# A nanobody against a TfoX/Sxy family protein

The nanobody in this study covers a largely nonpolar surface of a TfoX/Sxy family protein from Acuticoccus. Several strands and their adjoining loops make up the site, which is rich in aromatic and methionine side chains.

Target sequence: MDEADLQDLFAPFGPVTVNRMFGGKGVWADGVMIALVAYGELYMKTDAANAPMFEGEAPFSFRRGEKTITTNLVKLPAACFDDADMLVRYAASSLEAARRSAAKKPPRRARRGVRKER

Starting nanobody: QVQLQESGGGLVQAGGSLRLSCAASGRTDDIVAYAWFRQTPGKEREFVAAILLNFDASLYADSVKGRLTISRGNAKNTVSLQMNVLKPDDTAVYYCAAQAMRGYKSTEYWGQGTQVTVSS

Computed backbone of the complex, before any changes:
């Protein structure tokens, strides 16, 4: 999927920014990344609150050594490509999941457990 | 402004292994991804592997899947590429890259490259 395809898809939901990322594309709304395009597939941000909506859809996973790591990115259901109301509900759920994730992060990611100095 | 320094390149026989390392310095707080690319003379720079920090997820080019592994290094702001079962076709200059995001603006930073040569 190219940038124009992604902007057309998400148009009913609202404006998105598509940025090239190493190996893929990131989809951003309201300053947070809500989706990843990798290996020709579109994966949506999930968490415990919206994961039931994605039941049965494949998560993005990768190998780390011999282990398979499963992420909280899950393939957009195929019906969303032909149903704007469904697309809006799923995109909104991923925006909320991304917002919840951002609210849990400490200020400056690299400073966990380190005291600030003046 | 981010500076990247690669190390670990060299000459190795086919079937052998190398571990590349990349250390990032400067303004690293906004980095959202690290990657390795490679380039042979006369060809465009080719994607090898990436680690997406926001998702703790790794991506690989098909040509290297299963043989090369990107990971965070033990030291802060370090990324490495473990290269196993090397083939002559893996001969290239390997570049570390970092992507930083500030609002909607993306900035890419690149190291100077380290040569990997795989002899038959």
């Amino acid at each position: 999927m190219d940038e124009a395809d992604l902007q057309d898809l998400f148009a009913p939901f609202g404006p998105v920014t598509v940025n090239r990322m190493f190996g893929g594309k990131g989809v951003w709304a309201d300053g947070v990344m809500i989706a990843l395009v990798a290996y020709g597939e579109l994966y949506m941000k999930t968490d415990a609150a919206n994961a039931p909506m994605f039941e049965g859809e494949a998560p993005f996973s990768f190998r780390r050594g011999e282990k398979t790591i499963t992420t909280n990115l899950v393939k957009l259901p195929a019906a969303c490509f032909d149903d704007a109301d469904m697309l809006v509900r799923y995109a909104a759920s991923s925006l909320e999941a991304a917002r919840r994730s951002a609210a849990k992060k400490p200020p400056r990611r690299a400073r966990r457990g380190v005291r600030k100095e003046r | 402004q981010v500076q990247l320094q690669e190390s670990g390149g060299g000459l190795v026989q086919a079937g052998g292994s190398l571990r590349l390392s990349c250390a990032a310095s400067g303004r690293t707080d906004d980095i959202v991804a690290y990657a390795w690319f490679r380039q042979t003379p006369g060809k465009e720079r080719e994607f090898v592997a990436a680690i997406l920090l926001n998702f703790d997820a790794s991506l690989y080019a098909d040509s290297v899947k299963g043989r090369l592994t990107i990971s965070r290094g033990n030291a802060k702001n370090t990324v490495s590429l473990q290269m196993n079962v090397l083939k002559p076709d893996d001969t290239a200059v390997y570049y570390c890259a970092a992507q930083a995001m500030r609002g909607y603006k993306s900035t890419e930073y690149w190291g100077q490259g380290t040569q990997v040569t795989v002899s038959s």

Residues are numbered sequentially along each chain, without an antibody numbering scheme. All structures and binding changes are computed, not measured.

Initially, the target's Phe22 is surrounded by residues from all three nanobody CDRs and the framework, while CDR2 extends across the target's Met33, Leu36, Tyr39, Phe60 and Phe62. Each trial mutates the template, meaning the best design so far.

## 1. A97M

For binding to the target, A97M is predicted to be inconsequential, and it is not kept. Like alanine, the methionine in CDR3 rests against the target's Phe22. The binder's Ala33, Ala50 and Gln99 lose touch with that ring, while its Phe55 gains the target's Ala35 and Lys45. The flexible side chain seems to redistribute packing without improving it.

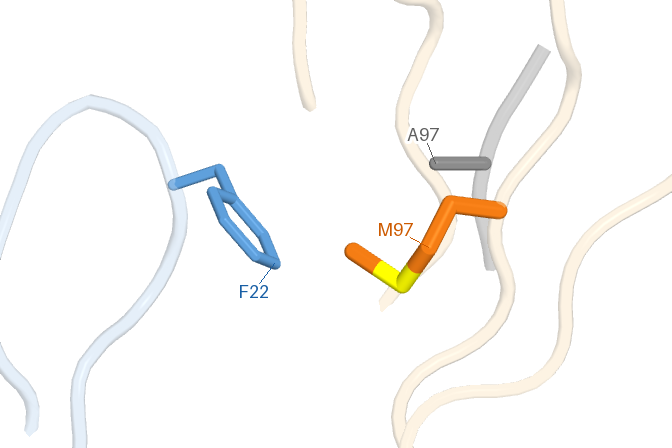
A97M beside the target's Phe22, with the old side chain gray, the new one orange and target residues blue. These views use one predicted model apiece and draw its polar contacts as dashes; only those that persist from model to model count as bonds in the text.

## 2. L53Q/D56Y/Q99W

Within the binder, L53Q/D56Y/Q99W greatly decreases predicted affinity. In the template, Leu53 has no stable contact, Asp56 forms a salt bridge with the target's Arg64, and Gln99 hydrogen-bonds to the backbone of the target's Arg20 while touching Phe22. The variant cannot be placed reliably on the target, so its contacts and the mutation responsible remain unknown.

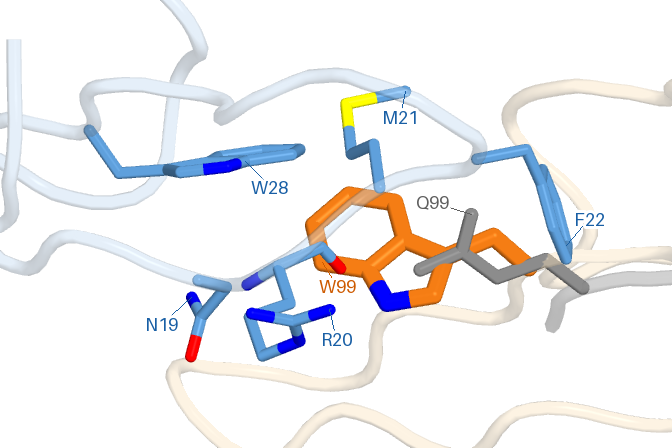
Q99W with target residues Asn19, Arg20, Met21, Phe22 and Trp28.

## 3. L59E

According to the prediction, the L59E variant binds far worse than the template. Leu59 in CDR2 nestles among the target's Gly23, Ala38, Tyr39 and Phe60, whereas glutamate yields no dependable model of the complex. A carboxylate here would probably give up water without finding a compensating charge.

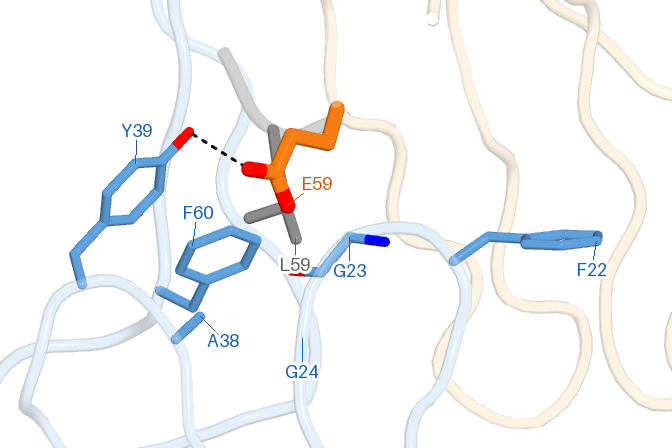
L59E with target residues Phe22, Gly23, Ala38, Tyr39 and Phe60.

## 4. D29G

D29G has essentially no effect on predicted binding and is not adopted. Glycine removes a salt bridge between CDR1 and the target's Arg108 and makes no lasting contact of its own. The ion pair is apparently dispensable, as solvent-exposed ones often are.

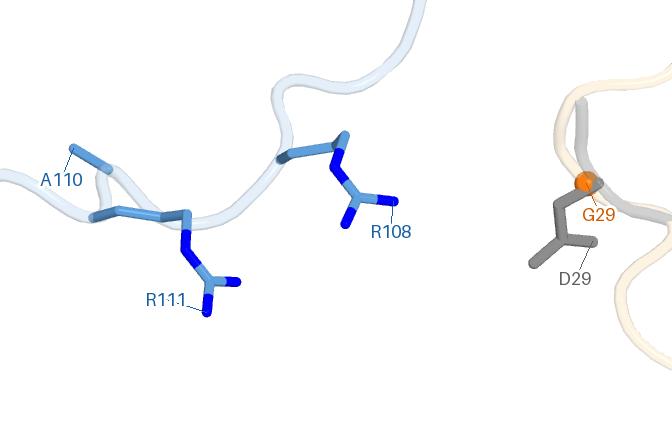
D29G with the target's Arg108, Ala110 and Arg111.

## 5. Y34V/L53Q/L59W

Y34V/L53Q/L59W lowers the binder's computed affinity. Position 34 only grazes the target's Phe22 before and after, and position 53 remains unengaged. Trp59 hydrogen-bonds to the Phe22 backbone and touches the target's Leu36 and Tyr39, but abandons Gly23, Ala38 and Phe60. The indole may fit leucine's niche poorly, although the other mutations could contribute.

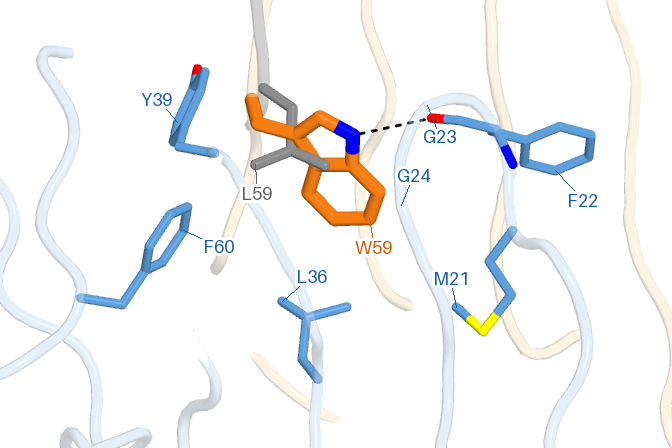
L59W with target residues including Phe22, Gly23, Leu36, Tyr39 and Phe60.

## 6. S58T

The S58T variant is predicted to bind worse than the template. Serine and threonine both lie against the target's Phe62, and the binder's Lys65 gains contact with the target's Tyr39. These contacts do not explain the loss; perhaps a branched side chain is awkward at this point in CDR2.

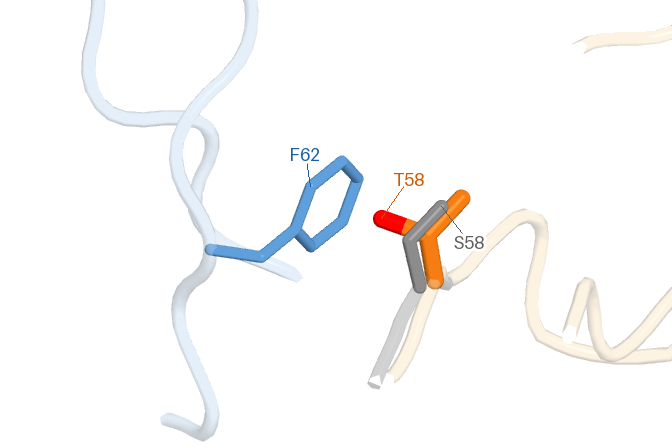
S58T beside the target's Phe62.

## 7. L52V/A57V/S58A

For modelled binding, L52V/A57V/S58A is beneficial, and it becomes the template. In CDR2, position 52 shifts from the target's Leu36 to Met33. Val57 retains the target's Phe60 and Phe62 and adds Thr71, while Ala58 still meets Phe62. The binder's Val32 and Phe55 also pick up the target's Trp28 and Lys45, respectively. Compact nonpolar groups plausibly suit this surface, but no mutation can be credited individually.

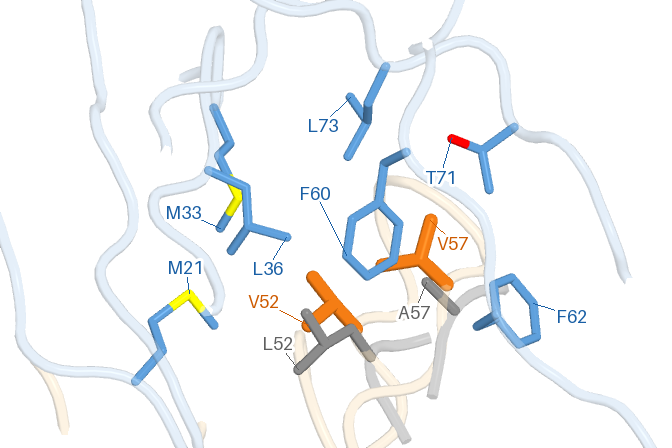
A57V and L52V with target residues including Met33, Leu36, Phe60, Phe62 and Thr71.

## 8. Y34Q/F55Y/D56N

Y34Q/F55Y/D56N decreases the predicted affinity of the new template. Positions 34 and 56 have only marginal contacts before and after. Phe55 in CDR2 spans the target's Met33, Ala35, Leu36, Lys45 and Leu73. Tyrosine hydrogen-bonds to the Met33 backbone but keeps only Met33 and Lys45. Satisfying the hydroxyl may draw the ring out of its nonpolar seat, though this mutation is not tested alone.

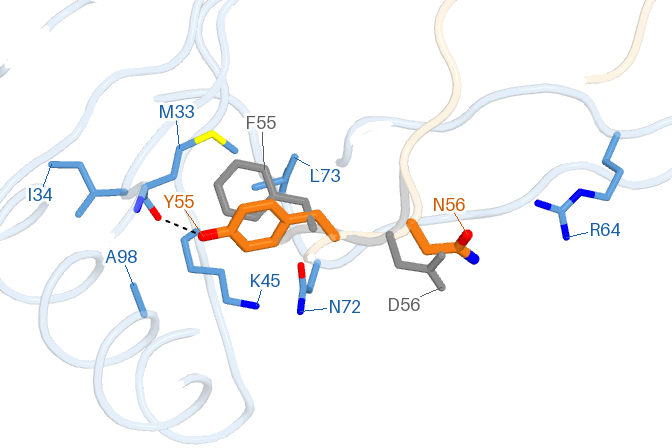
F55Y and D56N with target residues including Met33, Lys45, Arg64 and Leu73.

## 9. S106I

According to the prediction, S106I binds better than the template, which it replaces. Ser106 in CDR3 has no persistent partner, whereas isoleucine reaches the target's Asn19. The binder's Met101 releases Asn19 and its Ala33 loosens from the target's Phe22, but Gln99 gains a hydrogen bond to the Phe22 backbone. The larger nonpolar group may both cover the edge of the site and settle CDR3.

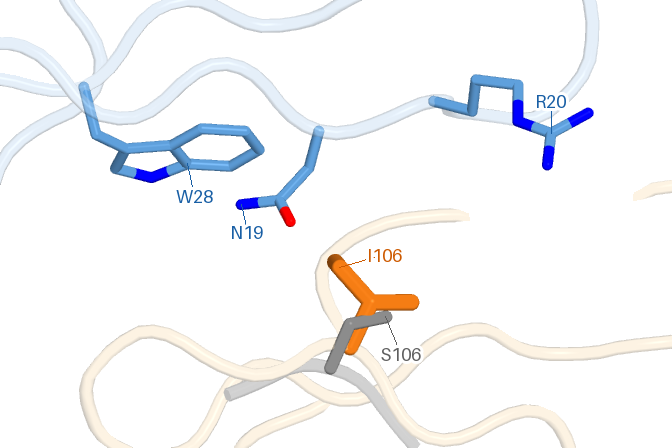
S106I with the target's Asn19, Arg20 and Trp28.

## 10. V32Q/F55E/Q99L

V32Q/F55E/Q99L is very harmful to predicted binding. Position 32 moves from the target's Met21 to Trp28. Glu55 forms a salt bridge with the target's Lys45 but surrenders Ala35 and Leu36. Leu99 still touches the target's Met21 and Phe22, yet its side chain cannot hydrogen-bond to their strand and loop as glutamine does. The new ion pair seems poor compensation for the combined losses.

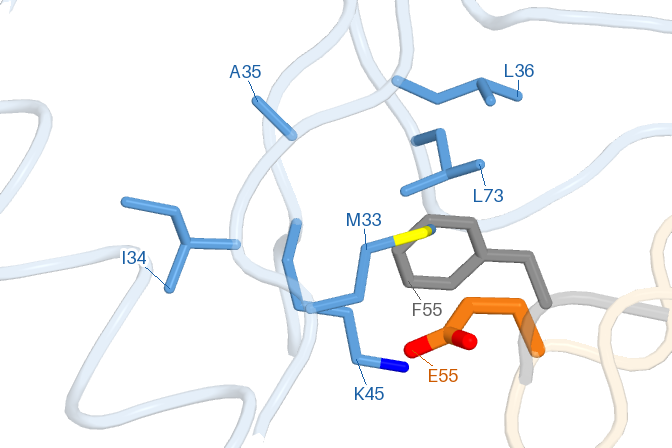
F55E with target residues including Met33, Ala35, Leu36, Lys45 and Leu73.

## 11. A97L

Within the binder, A97L sharply reduces computed affinity. Leucine maintains contact with the target's Phe22, but the binder's Gln99 loses its hydrogen bond to that residue's backbone. Methionine is tolerated here in the starting design, so size alone is an incomplete explanation. Leucine's branching may be harder to accommodate, or the present template may be less forgiving.

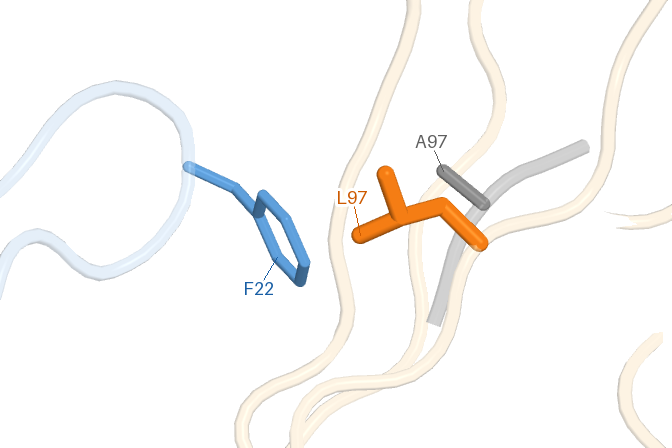
A97L beside the target's Phe22.

## 12. A97N/A98K/Y104F

The A97N/A98K/Y104F variant is expected to bind far worse than the template. In CDR3, Asn97 puts a polar amide against the target's Phe22, Lys98 loses alanine's faint contact with it, and position 104 still only brushes the target's Thr17 and Asn19. The binder's Gln99 loses both the target's Met21 and its bond to the Phe22 backbone. This disturbance probably outweighs a new salt bridge from the binder's Asp29 to the target's Arg109.

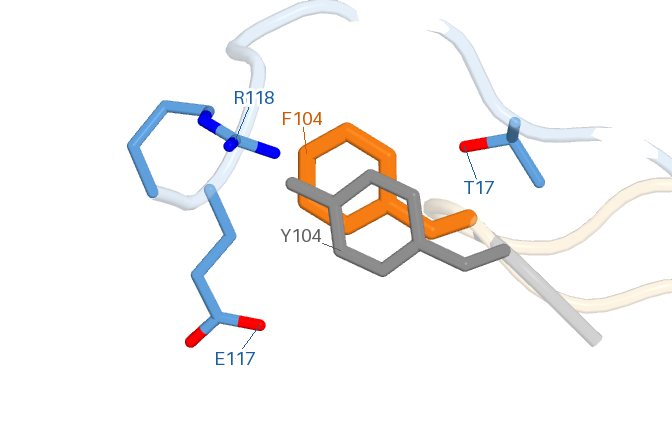
Y104F with the target's Thr17, Glu117 and Arg118.

## 13. A33F

For predicted binding, A33F is harmful. In CDR1, phenylalanine turns alanine's glancing contact with the target's Met21 and Phe22 into firm packing. However, the binder's Gln99 loses Met21 and its hydrogen bond to Phe22. The ring appears to compete with a neighbour that already uses this space well.

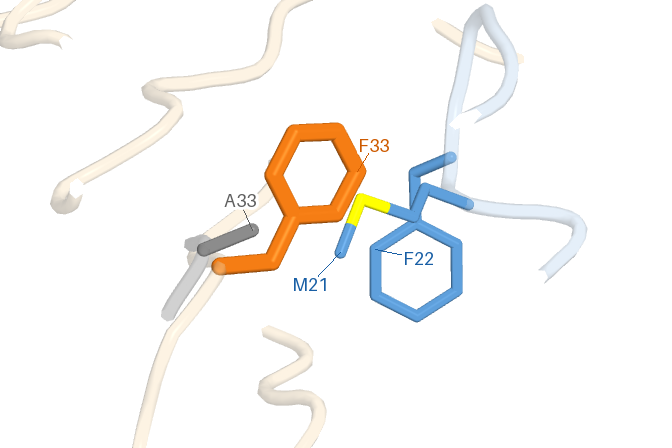
A33F with the target's Met21 and Phe22.

## 14. A35M/A98M/Q99Y

A35M/A98M/Q99Y greatly decreases modelled affinity. Met35 in CDR1 touches the target's Phe22 less than alanine does, and Met98 makes no consistent contact. Tyr99 keeps the target's Met21 and the bond to the Arg20 backbone but loses Phe22, as do the binder's Phe37 and Ala97. Although the binder's Val52 and Leu59 now reach that ring, the combined bulk seems to dislodge it from its pocket.

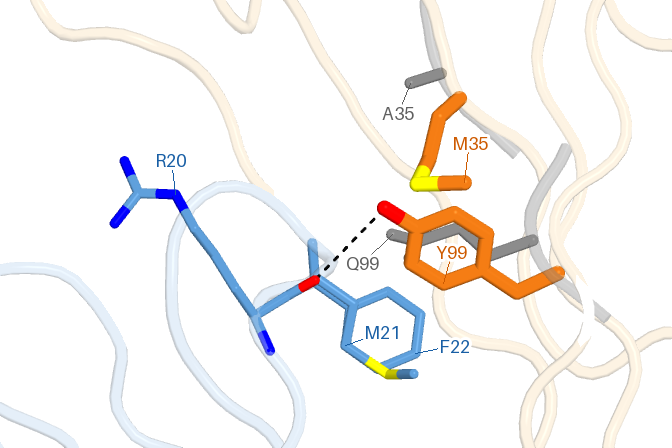
Q99Y and A35M with the target's Arg20, Met21 and Phe22.

## 15. Y34S/D56N/L59E

According to the prediction, Y34S/D56N/L59E binds far worse than the template. Positions 34 and 56 remain on the fringe of the interface. Glu59 keeps the target's Gly23 and Tyr39 but loses Ala38 and Phe60, and the binder's framework Phe47 parts from the target's Phe22 and Gly23. Given its effect alone in trial 3, L59E is the likeliest cause.

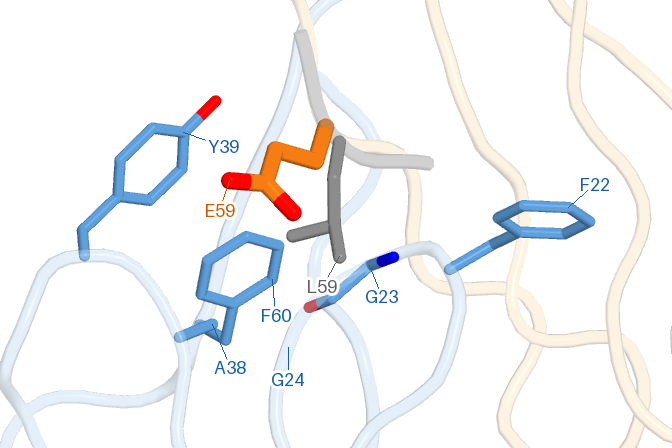
L59E with target residues Phe22, Gly23, Ala38, Tyr39 and Phe60.

## 16. A35E/L59F/A97L

A35E/L59F/A97L is strongly detrimental to computed binding. Glu35 brings a charge against the target's Phe22, Leu97 loses alanine's contact with that ring, and the binder's Gln99 no longer bonds to its backbone. Phe59 gains the target's Leu36 at the expense of Gly23 and Tyr39. A97L is damaging by itself, so the share of the other mutations is uncertain.

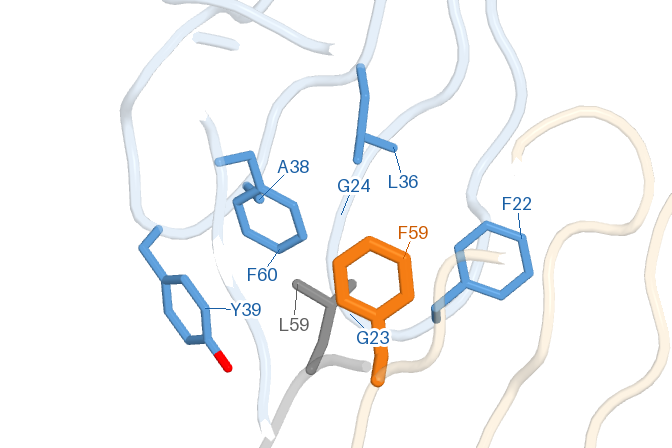
L59F with target residues including Gly23, Leu36, Ala38, Tyr39 and Phe60.

## The resulting design

The best design carries L52V/A57V/S58A/S106I, from trials 7 and 9. Its interface is modelled with confidence, and it is predicted to bind far better than the starting nanobody.

Final nanobody: QVQLQESGGGLVQAGGSLRLSCAASGRTDDIVAYAWFRQTPGKEREFVAAIVLNFDVALYADSVKGRLTISRGNAKNTVSLQMNVLKPDDTAVYYCAAQAMRGYKITEYWGQGTQVTVSS

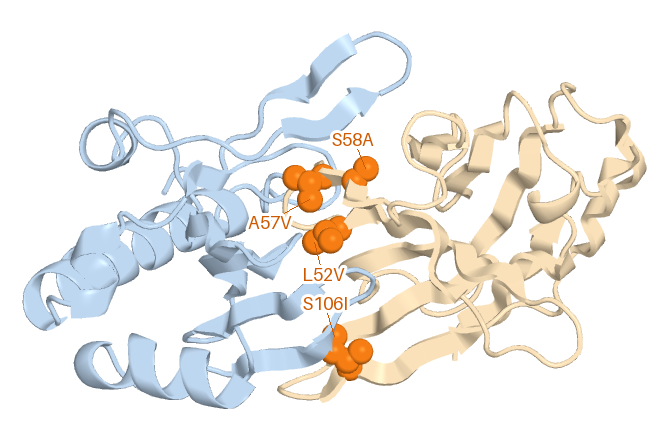
The final complex, with the target pale blue, the binder pale orange and the mutated side chains as orange spheres.

## What this target wants from a binder

The predictions favor a snug pocket for the target's Phe22, formed by the binder's small Ala35, Ala50 and Ala97, aromatic Phe37 and Phe47, and Glu108. Beside it, Gln99 supplies hydrogen bonds to the target's backbone at Arg20 and Phe22. The latter bond is absent from many of the variants computed to be weaker.

In CDR2, they favor nonpolar side chains of matched size: phenylalanine at 55 for the patch around the target's Met33 and Leu36, leucine at 59 between its Tyr39 and Phe60, and Val52, Val57 and Ala58 as a set. In CDR3, isoleucine at 106 usefully covers the target's Asn19.

The predictions disfavor glutamate at binder position 59, threonine at 58, phenylalanine at 33 and leucine at 97. Combinations that put polar groups at 55, put aromatics at 59 or replace Gln99 also fare poorly. Peripheral salt bridges appear to matter much less than close nonpolar fit.